Sequence changes in a nanobody against a PIN domain-containing protein from Runella

The target is a PIN domain-containing protein from the bacterium Runella, and the binder is a nanobody of 121 residues. All structures and binding effects described here come from computation; none has been measured in the laboratory. Residues are numbered sequentially along each chain shown, not by an antibody numbering scheme.

The target sequence, which may be one domain of a longer protein, is: MGARYLIDTSGYSRYLDDRLSVESSEFMDSVLEDAPAMCFVVKIELRSFQGDVDREHTIADLVNSSRIIELTDDVIEKTIELRKKAKIKLPDAIIAATAIIHNLTLLSTNDSDFLKVPKLKYKSLNT
The starting nanobody sequence is: QVQLVESGGGLVQAGGSLRLSCAASGYTEYIFRVGWFRQAPGKEREGVAAMNVIDGPTLYADSVKGRFTISRDKGKNTVYLQMDSLKPEDTATYYCAAPVFRRGGQMRRQWGQGTQVTVSS

In silico complex, binder last:
Amino acid sequence: MGARYLIDTSGYSRYLDDRLSVESSEFMDSVLEDAPAMCFVVKIELRSFQGDVDREHTIADLVNSSRIIELTDDVIEKTIELRKKAKIKLPDAIIAATAIIHNLTLLSTNDSDFLKVPKLKYKSLNT
Amino acid sequence: QVQLVESGGGLVQAGGSLRLSCAASGYTEYIFRVGWFRQAPGKEREGVAAMNVIDGPTLYADSVKGRFTISRDKGKNTVYLQMDSLKPEDTATYYCAAPVFRRGGQMRRQWGQGTQVTVSS
Repeated sequence: MGARYLIDTSGYSRYLDDRLSVESSEFMDSVLEDAPAMCFVVKIELRSFQGDVDREHTIADLVNSSRIIELTDDVIEKTIELRKKAKIKLPDAIIAATAIIHNLTLLSTNDSDFLKVPKLKYKSLNT
Repeated sequence: QVQLVESGGGLVQAGGSLRLSCAASGYTEYIFRVGWFRQAPGKEREGVAAMNVIDGPTLYADSVKGRFTISRDKGKNTVYLQMDSLKPEDTATYYCAAPVFRRGGQMRRQWGQGTQVTVSS
């Protein structure tokens, strides 16, 4: 089965730091077993964190196990559209646009920014 | 290959305590988190507790907060679940599991075989 979910940086960060509920962590485990999609912005943000060797190794494995979605013209145009309609930071707009264009459900803890995005399929990890 | 082995289950009276152990062996440097799960007869498996085995905070299901404590022994690659104030509804098979990433591979959850906990009234 192809990827159904796109996870933003907050989802990965809280998962790795055990800052999600037990239920949300278990759901993330199931999603990660199916080789999820990852926006190139999320790859950049995750690999930009400085941490100990074990954390950086785990992040590299997460990235290598994911299908990276690169920036495309249709994602660019959707990003522009979203930013004209809502005050949303550029990285988040790219991630939301990627989810919309690729018909993916976005997993995130940043409810305040993403719940206001029209036509975005969204599942909160704040449960 | 990572192997997880649970121990410490048994029969205990309500109000009593047990300590479960989850011993990890194999390529353990890729384990960043261990979780405890339980499954009672006729019920779905549910998460109970989890911790980041590097330097992470701990998580608990609401049904066990204040009664169960997850901890670890850094020197023995062992994670513990201290279960206090046990209730008959805690009766279940308890499993430990960890997400495991191998270099170049996909994430897979590695499960132990389980240990039975029975709480009598």

In its modelled pose, the starting design sits on a largely helical surface of the target that is rich in acidic residues. From CDR1, binder R33 hydrogen-bonds to target Y15 and forms a salt bridge with target D29, while F32 lies against Y15, L16 and T58, and Y30 against H57. In CDR2, the side chain of N52 hydrogen-bonds to the backbone of L16, its own backbone hydrogen-bonds to D18, and L59 rests on D18 and L20. Binder D55 lies close to target D52, an unfavourable pairing of like charges. In CDR3, F101 covers D61 and L62, M107 touches D29, L32 and E33, and R109 forms a salt bridge with E33. The framework residue F37 contacts E26. Each variant below is compared with the running best, which at first is this starting design.

The first variant combines R33N in CDR1 with R102Y in CDR3. With these mutations introduced, the predicted affinity of the binder for the target falls by a large margin, and the starting design is kept. R33 holds Y15 and D29, whereas R102 has no steady contact with the target. Neither new side chain is placed reliably by the model. Asparagine carries no charge and cannot form the salt bridge with D29, which may explain part of the loss, although R102Y is not tested separately.

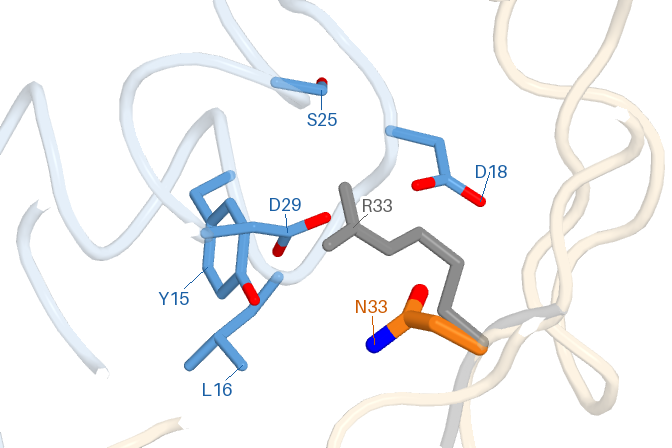
Close-up of R33N laid onto the earlier design's pose, with the old side chain in gray, the new one in orange and target residues Y15, L16, D18, S25 and D29 in blue. Each close-up shows one of several predicted models, with close polar atoms joined by dashes; a bond that most other predictions lack is treated as absent in the text.

The next variant carries Y30F and F32Y in CDR1 and P99L in CDR3. Relative to the running best, it is predicted to bind worse, and it is set aside. Before the change, Y30 lies against target H57, F32 against Y15, L16 and T58, and P99 only grazes Y15 and D29. The positions of the three replacements are uncertain in the model. The first two mutations merely exchange a hydroxyl group between nearby aromatic positions, and the contacts do not show which of the three is responsible.

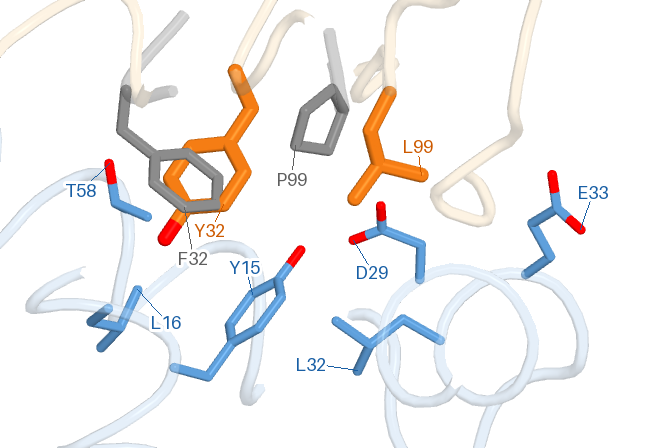
Close-up of F32Y and P99L, with target residues Y15, L16, D29, L32, E33 and T58.

R33K is a single mutation in CDR1. In the event of R33K, the predicted affinity for the target increases, and by a large margin; lysine is therefore carried forward. K33 keeps the salt bridge with target D29 and the packing against Y15, but its hydrogen bond now goes to S25 instead of Y15. Elsewhere, the close approach of binder D55 to target D52 disappears, as does the contact between M107 and E33. Retaining the positive charge opposite D29 probably matters, and relief of the like-charge pairing may help, but the contacts do not fully account for so large a predicted gain.

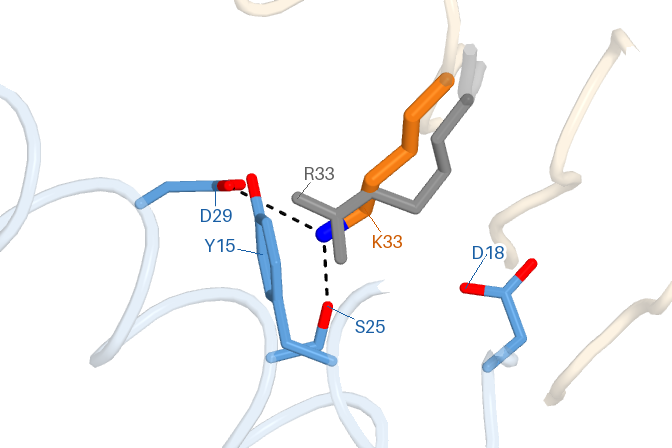
Close-up of R33K, with target residues Y15, D18, S25 and D29.

The following variant joins F32L in CDR1, L59A in CDR2 and R109Y in CDR3. With the three mutations introduced, the predicted affinity of the binder for the target falls steeply, and the R33K design remains the running best. F32 had covered Y15, L16 and T58; L59 had rested on D18, L20 and V22; R109 had paired with E33 through a salt bridge and a backbone hydrogen bond. The model gives no dependable position for any replacement. Tyrosine lacks the positive charge that R109 offers to E33, a plausible contribution, but the three effects cannot be separated.

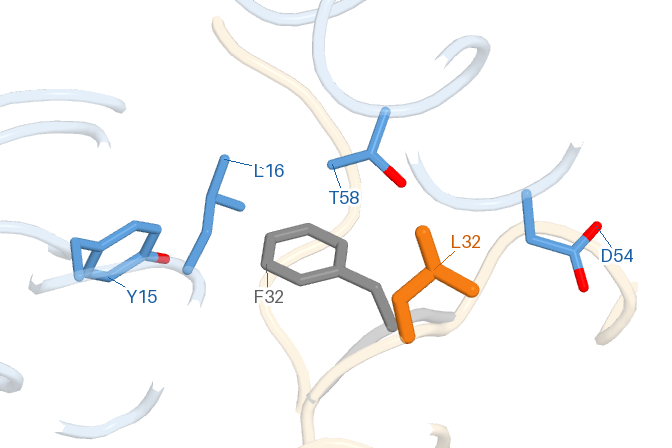
Close-up of F32L laid onto the earlier design's pose, with target residues Y15, L16, D54 and T58.

Another triple variant places D55L in CDR2 and both V100Y and M107V in CDR3. Relative to the running best, it is predicted to bind better, and all three mutations are carried forward. L55 now lies against target D54 and R55, where the aspartate had no steady contact. Y100, like V100 before it, makes none. V107 keeps L32 and touches E33 in place of D29. Around them, K33 gains a hydrogen bond to the backbone of S25 and R109 a salt bridge with E26, while F32 loses L16 and T58, and F101 loses S65. Removing a negative charge from an acidic neighbourhood may favour D55L, but no single mutation can be given the credit.

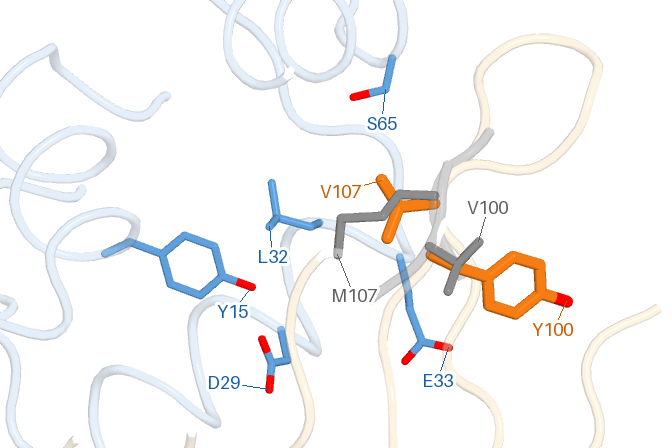
Close-up of M107V and V100Y, with target residues Y15, D29, L32, E33 and S65.

L59P changes one residue in CDR2. In the event of L59P, the predicted affinity for the target decreases by a large margin, so leucine stays. L59 lies against target D18 and V22, and the model does not settle on a position for the proline. Proline has a smaller, more rigid side chain and probably covers V22 less well; since nothing else changes, the predicted loss belongs to this mutation.

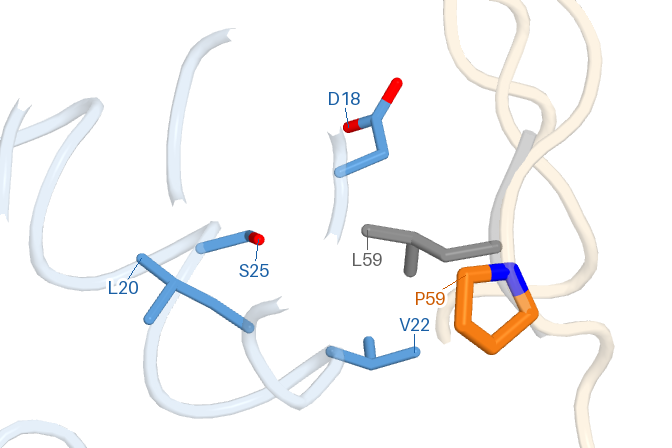
Close-up of L59P, with target residues D18, L20, V22 and S25.

Three CDR2 mutations come next: N52M, T58L and L59Y. With them introduced, the predicted affinity of the binder for the target falls far below that of the running best, which is unchanged. N52 had hydrogen-bonded to the backbone of L16 through its side chain and to D18 through its own backbone; T58 had only brushed D18; L59 had covered D18 and V22. None of the new side chains is modelled with confidence. Tyrosine is larger and more polar than leucine and may suit position 59 poorly, but the other two mutations could also contribute.

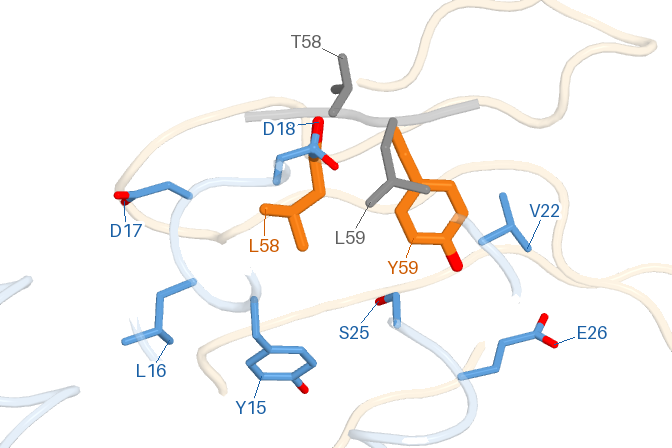
Close-up of L59Y and T58L, with target residues Y15, L16, D17, D18, V22, S25 and E26.

M51N is a single mutation in CDR2. Relative to the running best, M51N is predicted to bind much worse, and methionine is retained. Both M51 and N51 make only slight contact with target D18. Elsewhere, L55 gains L16 and R109 gains S30, but R109 loses its salt bridge with D29. Asparagine is more polar than methionine, which may be unfavourable here; even so, the contacts do not explain a predicted drop of this size.

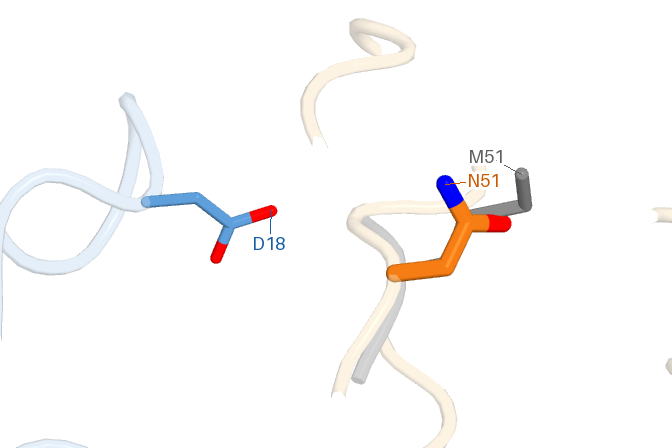
Close-up of M51N, with target residue D18.

I54F, also in CDR2, exchanges a branched aliphatic side chain for an aromatic one. In the event of I54F, the predicted affinity for the target decreases, and isoleucine stays. Both residues rest on target D54. The changes lie around them: K33 no longer packs against D29, L55 leaves D54, and R109 loses its salt bridge with D29, while F32 gains T58 and R109 gains S30. The larger phenylalanine may be harder to accommodate without disturbing its neighbours.

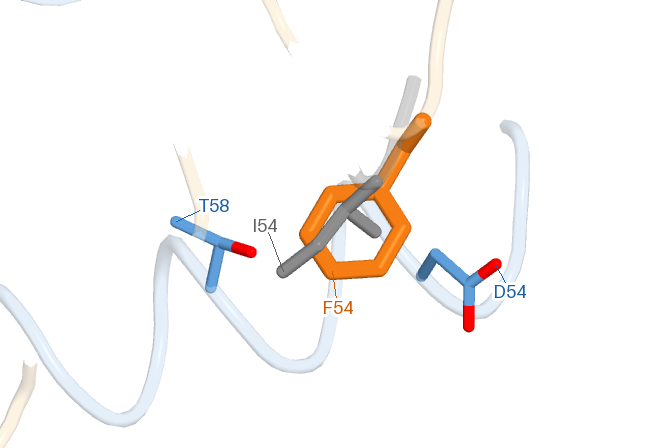
Close-up of I54F, with target residues D54 and T58.

In CDR3, F101Y adds one hydroxyl group to the ring. With F101Y introduced, the predicted affinity of the binder for the target falls sharply, and phenylalanine is kept. Before and after, the ring lies against target D61 and L62, so the listed contacts do not reveal the cause. The added polarity may carry a cost at this nonpolar contact, but that is only an inference.

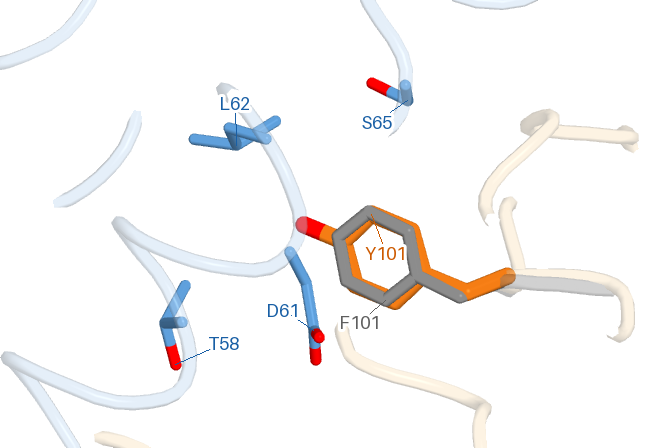
Close-up of F101Y, with target residues T58, D61, L62 and S65.

The next variant pairs M51E with N52K, both in CDR2. Relative to the running best, the pair is predicted to bind far worse, and neither mutation is kept. M51 had barely met target D18, while N52 had hydrogen-bonded to the backbone of L16 and, through its own backbone, to D18. The modelled positions of both new residues are unreliable. Glutamate brings a negative charge towards the acidic D18, a likely disadvantage, though the share due to N52K is unknown.

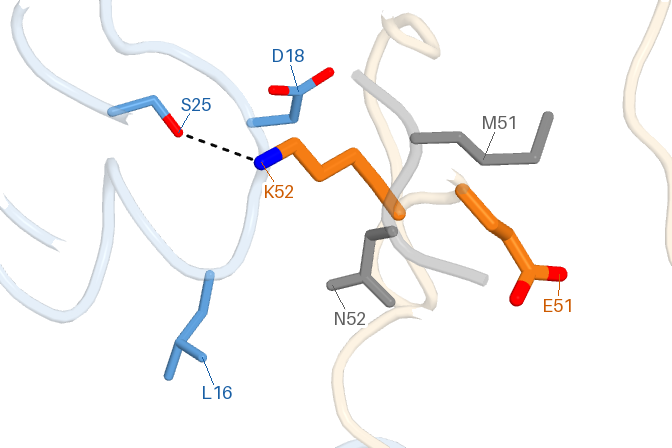
Close-up of N52K and M51E, with target residues L16, D18 and S25.

N52F changes the same CDR2 position alone. In the event of N52F, the predicted affinity for the target stays about the same; the mutation is not carried forward, and N52 remains in the running best. F52 gives up both hydrogen bonds, the one to the backbone of L16 and the one to D18, and packs against Y15 and L16 instead. L55 also gains contact with L16. Nonpolar packing probably compensates for the lost hydrogen bonds.

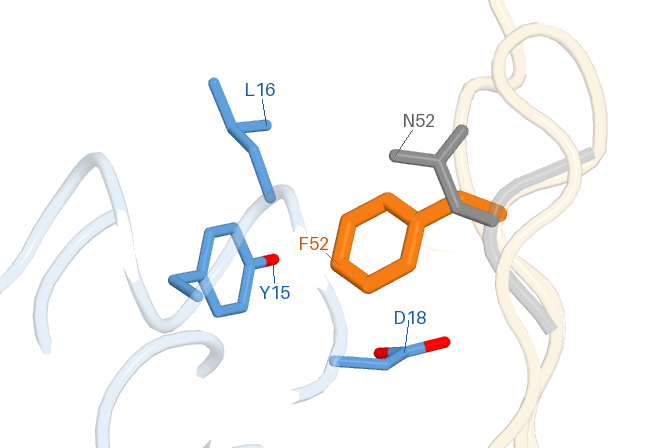
Close-up of N52F, with target residues Y15, L16 and D18.

A further triple variant contains L55R in CDR2 with F101Y and G105V in CDR3. With these mutations introduced, the predicted affinity of the binder for the target falls by a large margin, and the running best stands. L55 had packed against target D54 and R55, F101 against D61 and L62, and G105 had only skimmed N64 and S65. The model leaves all three replacements poorly defined. F101Y alone already predicts a large loss and may account for much of this one, so L55R and G105V cannot be judged from this result.

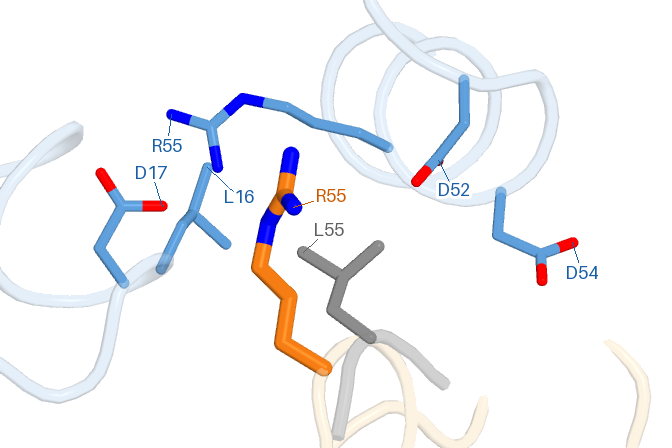
Close-up of L55R, with target residues L16, D17, D52, D54 and R55.

P57Y in CDR2 is combined with G105D in CDR3. Relative to the running best, this variant is predicted to bind much worse, and both original residues are kept. Y57 retains the contact of P57 with target D17 but loses D18; D105 makes only a marginal contact with S65, where G105 had also reached N64. F32 gains L16 and T58, and F101 gains T58, yet K33 loses its packing against D29 and its hydrogen bond to the backbone of S25, and L55 leaves D54. The bulkier tyrosine may disturb this region, but G105D could equally be involved.

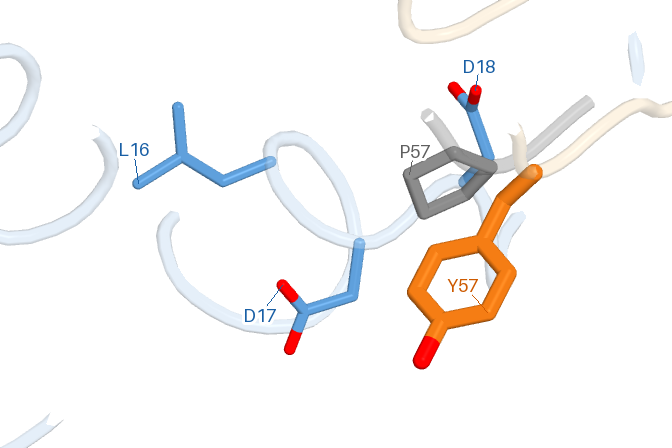
Close-up of P57Y, with target residues L16, D17 and D18.

N52Q in CDR2 and P99L in CDR3 are introduced together. In the event of N52Q and P99L, the predicted affinity for the target increases, and both mutations enter the running best. The side chain of Q52 hydrogen-bonds to the backbone of Y15 and packs against L16, replacing the two hydrogen bonds of N52. L99 settles against D29, which P99 had scarcely reached. L55 gains L16, and the backbone of T58 now hydrogen-bonds to D18. In exchange, K33 loses its hydrogen bond to the backbone of S25, and R109 its salt bridge with D29. The longer glutamine may combine packing with hydrogen bonding, but the predicted gain belongs to the pair.

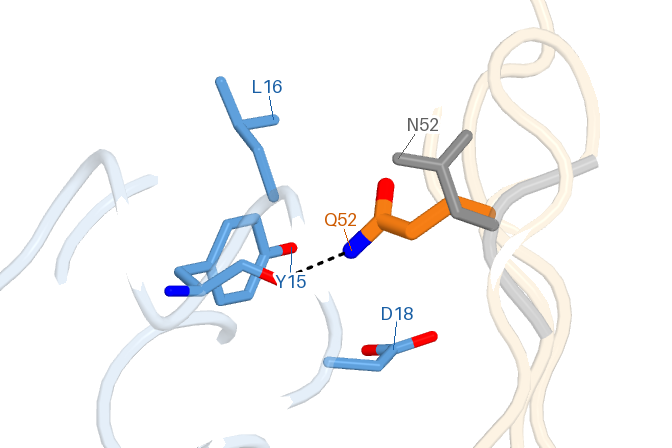
Close-up of N52Q, with target residues Y15, L16 and D18.

The next variant unites K33M in CDR1, L59S in CDR2 and V107G in CDR3. With them introduced, the predicted affinity of the binder for the target falls far below that of the running best, and none is retained. K33 had held D29 by a salt bridge, hydrogen-bonded to S25 and packed against Y15; L59 had covered D18 and V22; V107 had covered L32 and E33. No replacement has a trustworthy modelled position. Methionine cannot form the salt bridge with D29, and the other two mutations remove nonpolar bulk, so each may contribute to an unknown degree.

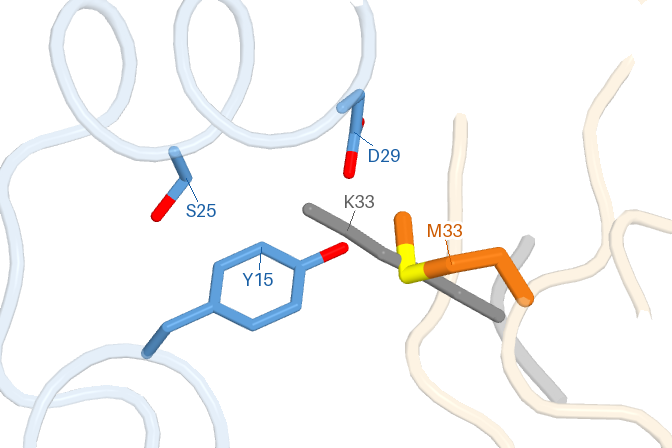
Close-up of K33M, with target residues Y15, S25 and D29.

A variant with three larger side chains follows: I54W and L55F in CDR2, and F101W in CDR3. Relative to the running best, it is predicted to bind worse, and the earlier residues stay. W54 keeps D54; F55 keeps L16, D54 and R55 and adds T58; W101 keeps D61 and L62 and adds S65. The contacts therefore increase while the predicted binding weakens. The larger rings may fit at some cost that the contacts do not show, and their separate effects are unknown.

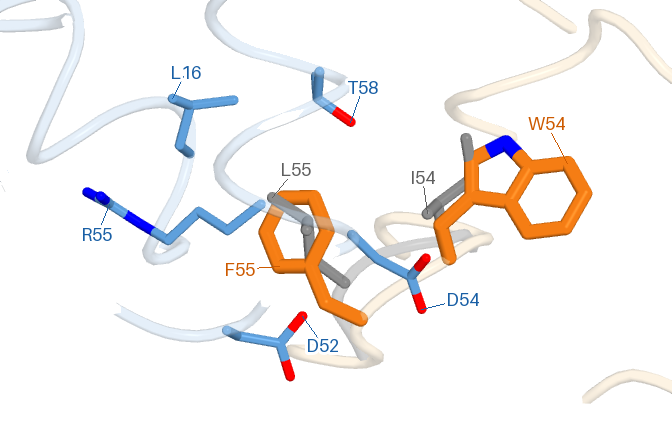
Close-up of L55F and I54W, with target residues L16, D52, D54, R55 and T58.

The overall best is thus the design that gained N52Q and P99L. It differs from the start by R33K, N52Q, D55L, P99L, V100Y and M107V, and is predicted to bind far better than the starting design.

The final nanobody sequence is: QVQLVESGGGLVQAGGSLRLSCAASGYTEYIFKVGWFRQAPGKEREGVAAMQVILGPTLYADSVKGRFTISRDKGKNTVYLQMDSLKPEDTATYYCAALYFRRGGQVRRQWGQGTQVTVSS

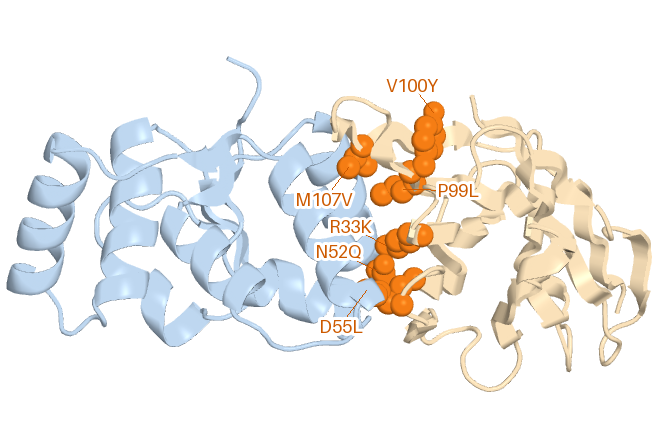
The whole final complex, with the target in pale blue, the binder in pale orange and the side chains that differ from the start as orange spheres.

What this target wants from a binder, as far as the predictions go, is positive charge opposite its acidic residues and well-fitted nonpolar side chains between them. Position 33 favors a basic residue facing D29, with lysine clearly preferred to arginine; the neutral asparagine and methionine appear only in variants predicted to be weaker, each alongside other mutations. R109 pairs with E33 and is best kept, although its one replacement, tyrosine, was not tested alone.

Among the nonpolar positions, leucine is favored at 59, against D18 and V22: proline alone is predicted to cost much, and alanine, tyrosine and serine occur only in combinations predicted to be weaker. Phenylalanine is favored at 101, against D61 and L62, where even one added hydroxyl is predicted to be costly. Isoleucine is preferred to phenylalanine at 54, and methionine to asparagine at 51, despite its slight contact. Leucine at 55 and valine at 107 belong to the best design, but their individual contributions are not isolated.

Position 52 is more tolerant. Asparagine and phenylalanine are predicted to be about equivalent there, and glutamine appears in the best design together with L99, whose own effect remains uncertain because P99L also occurs in a combination predicted to be weaker.

The predictions therefore favor avoiding loss of the basic residue at 33 and changes to L59 or F101. More tentatively, since the evidence comes from combined mutations, they favor keeping negative charge away from D18 and D52. They also advise caution with larger aromatic side chains in CDR2, since additional contacts do not guarantee better predicted binding.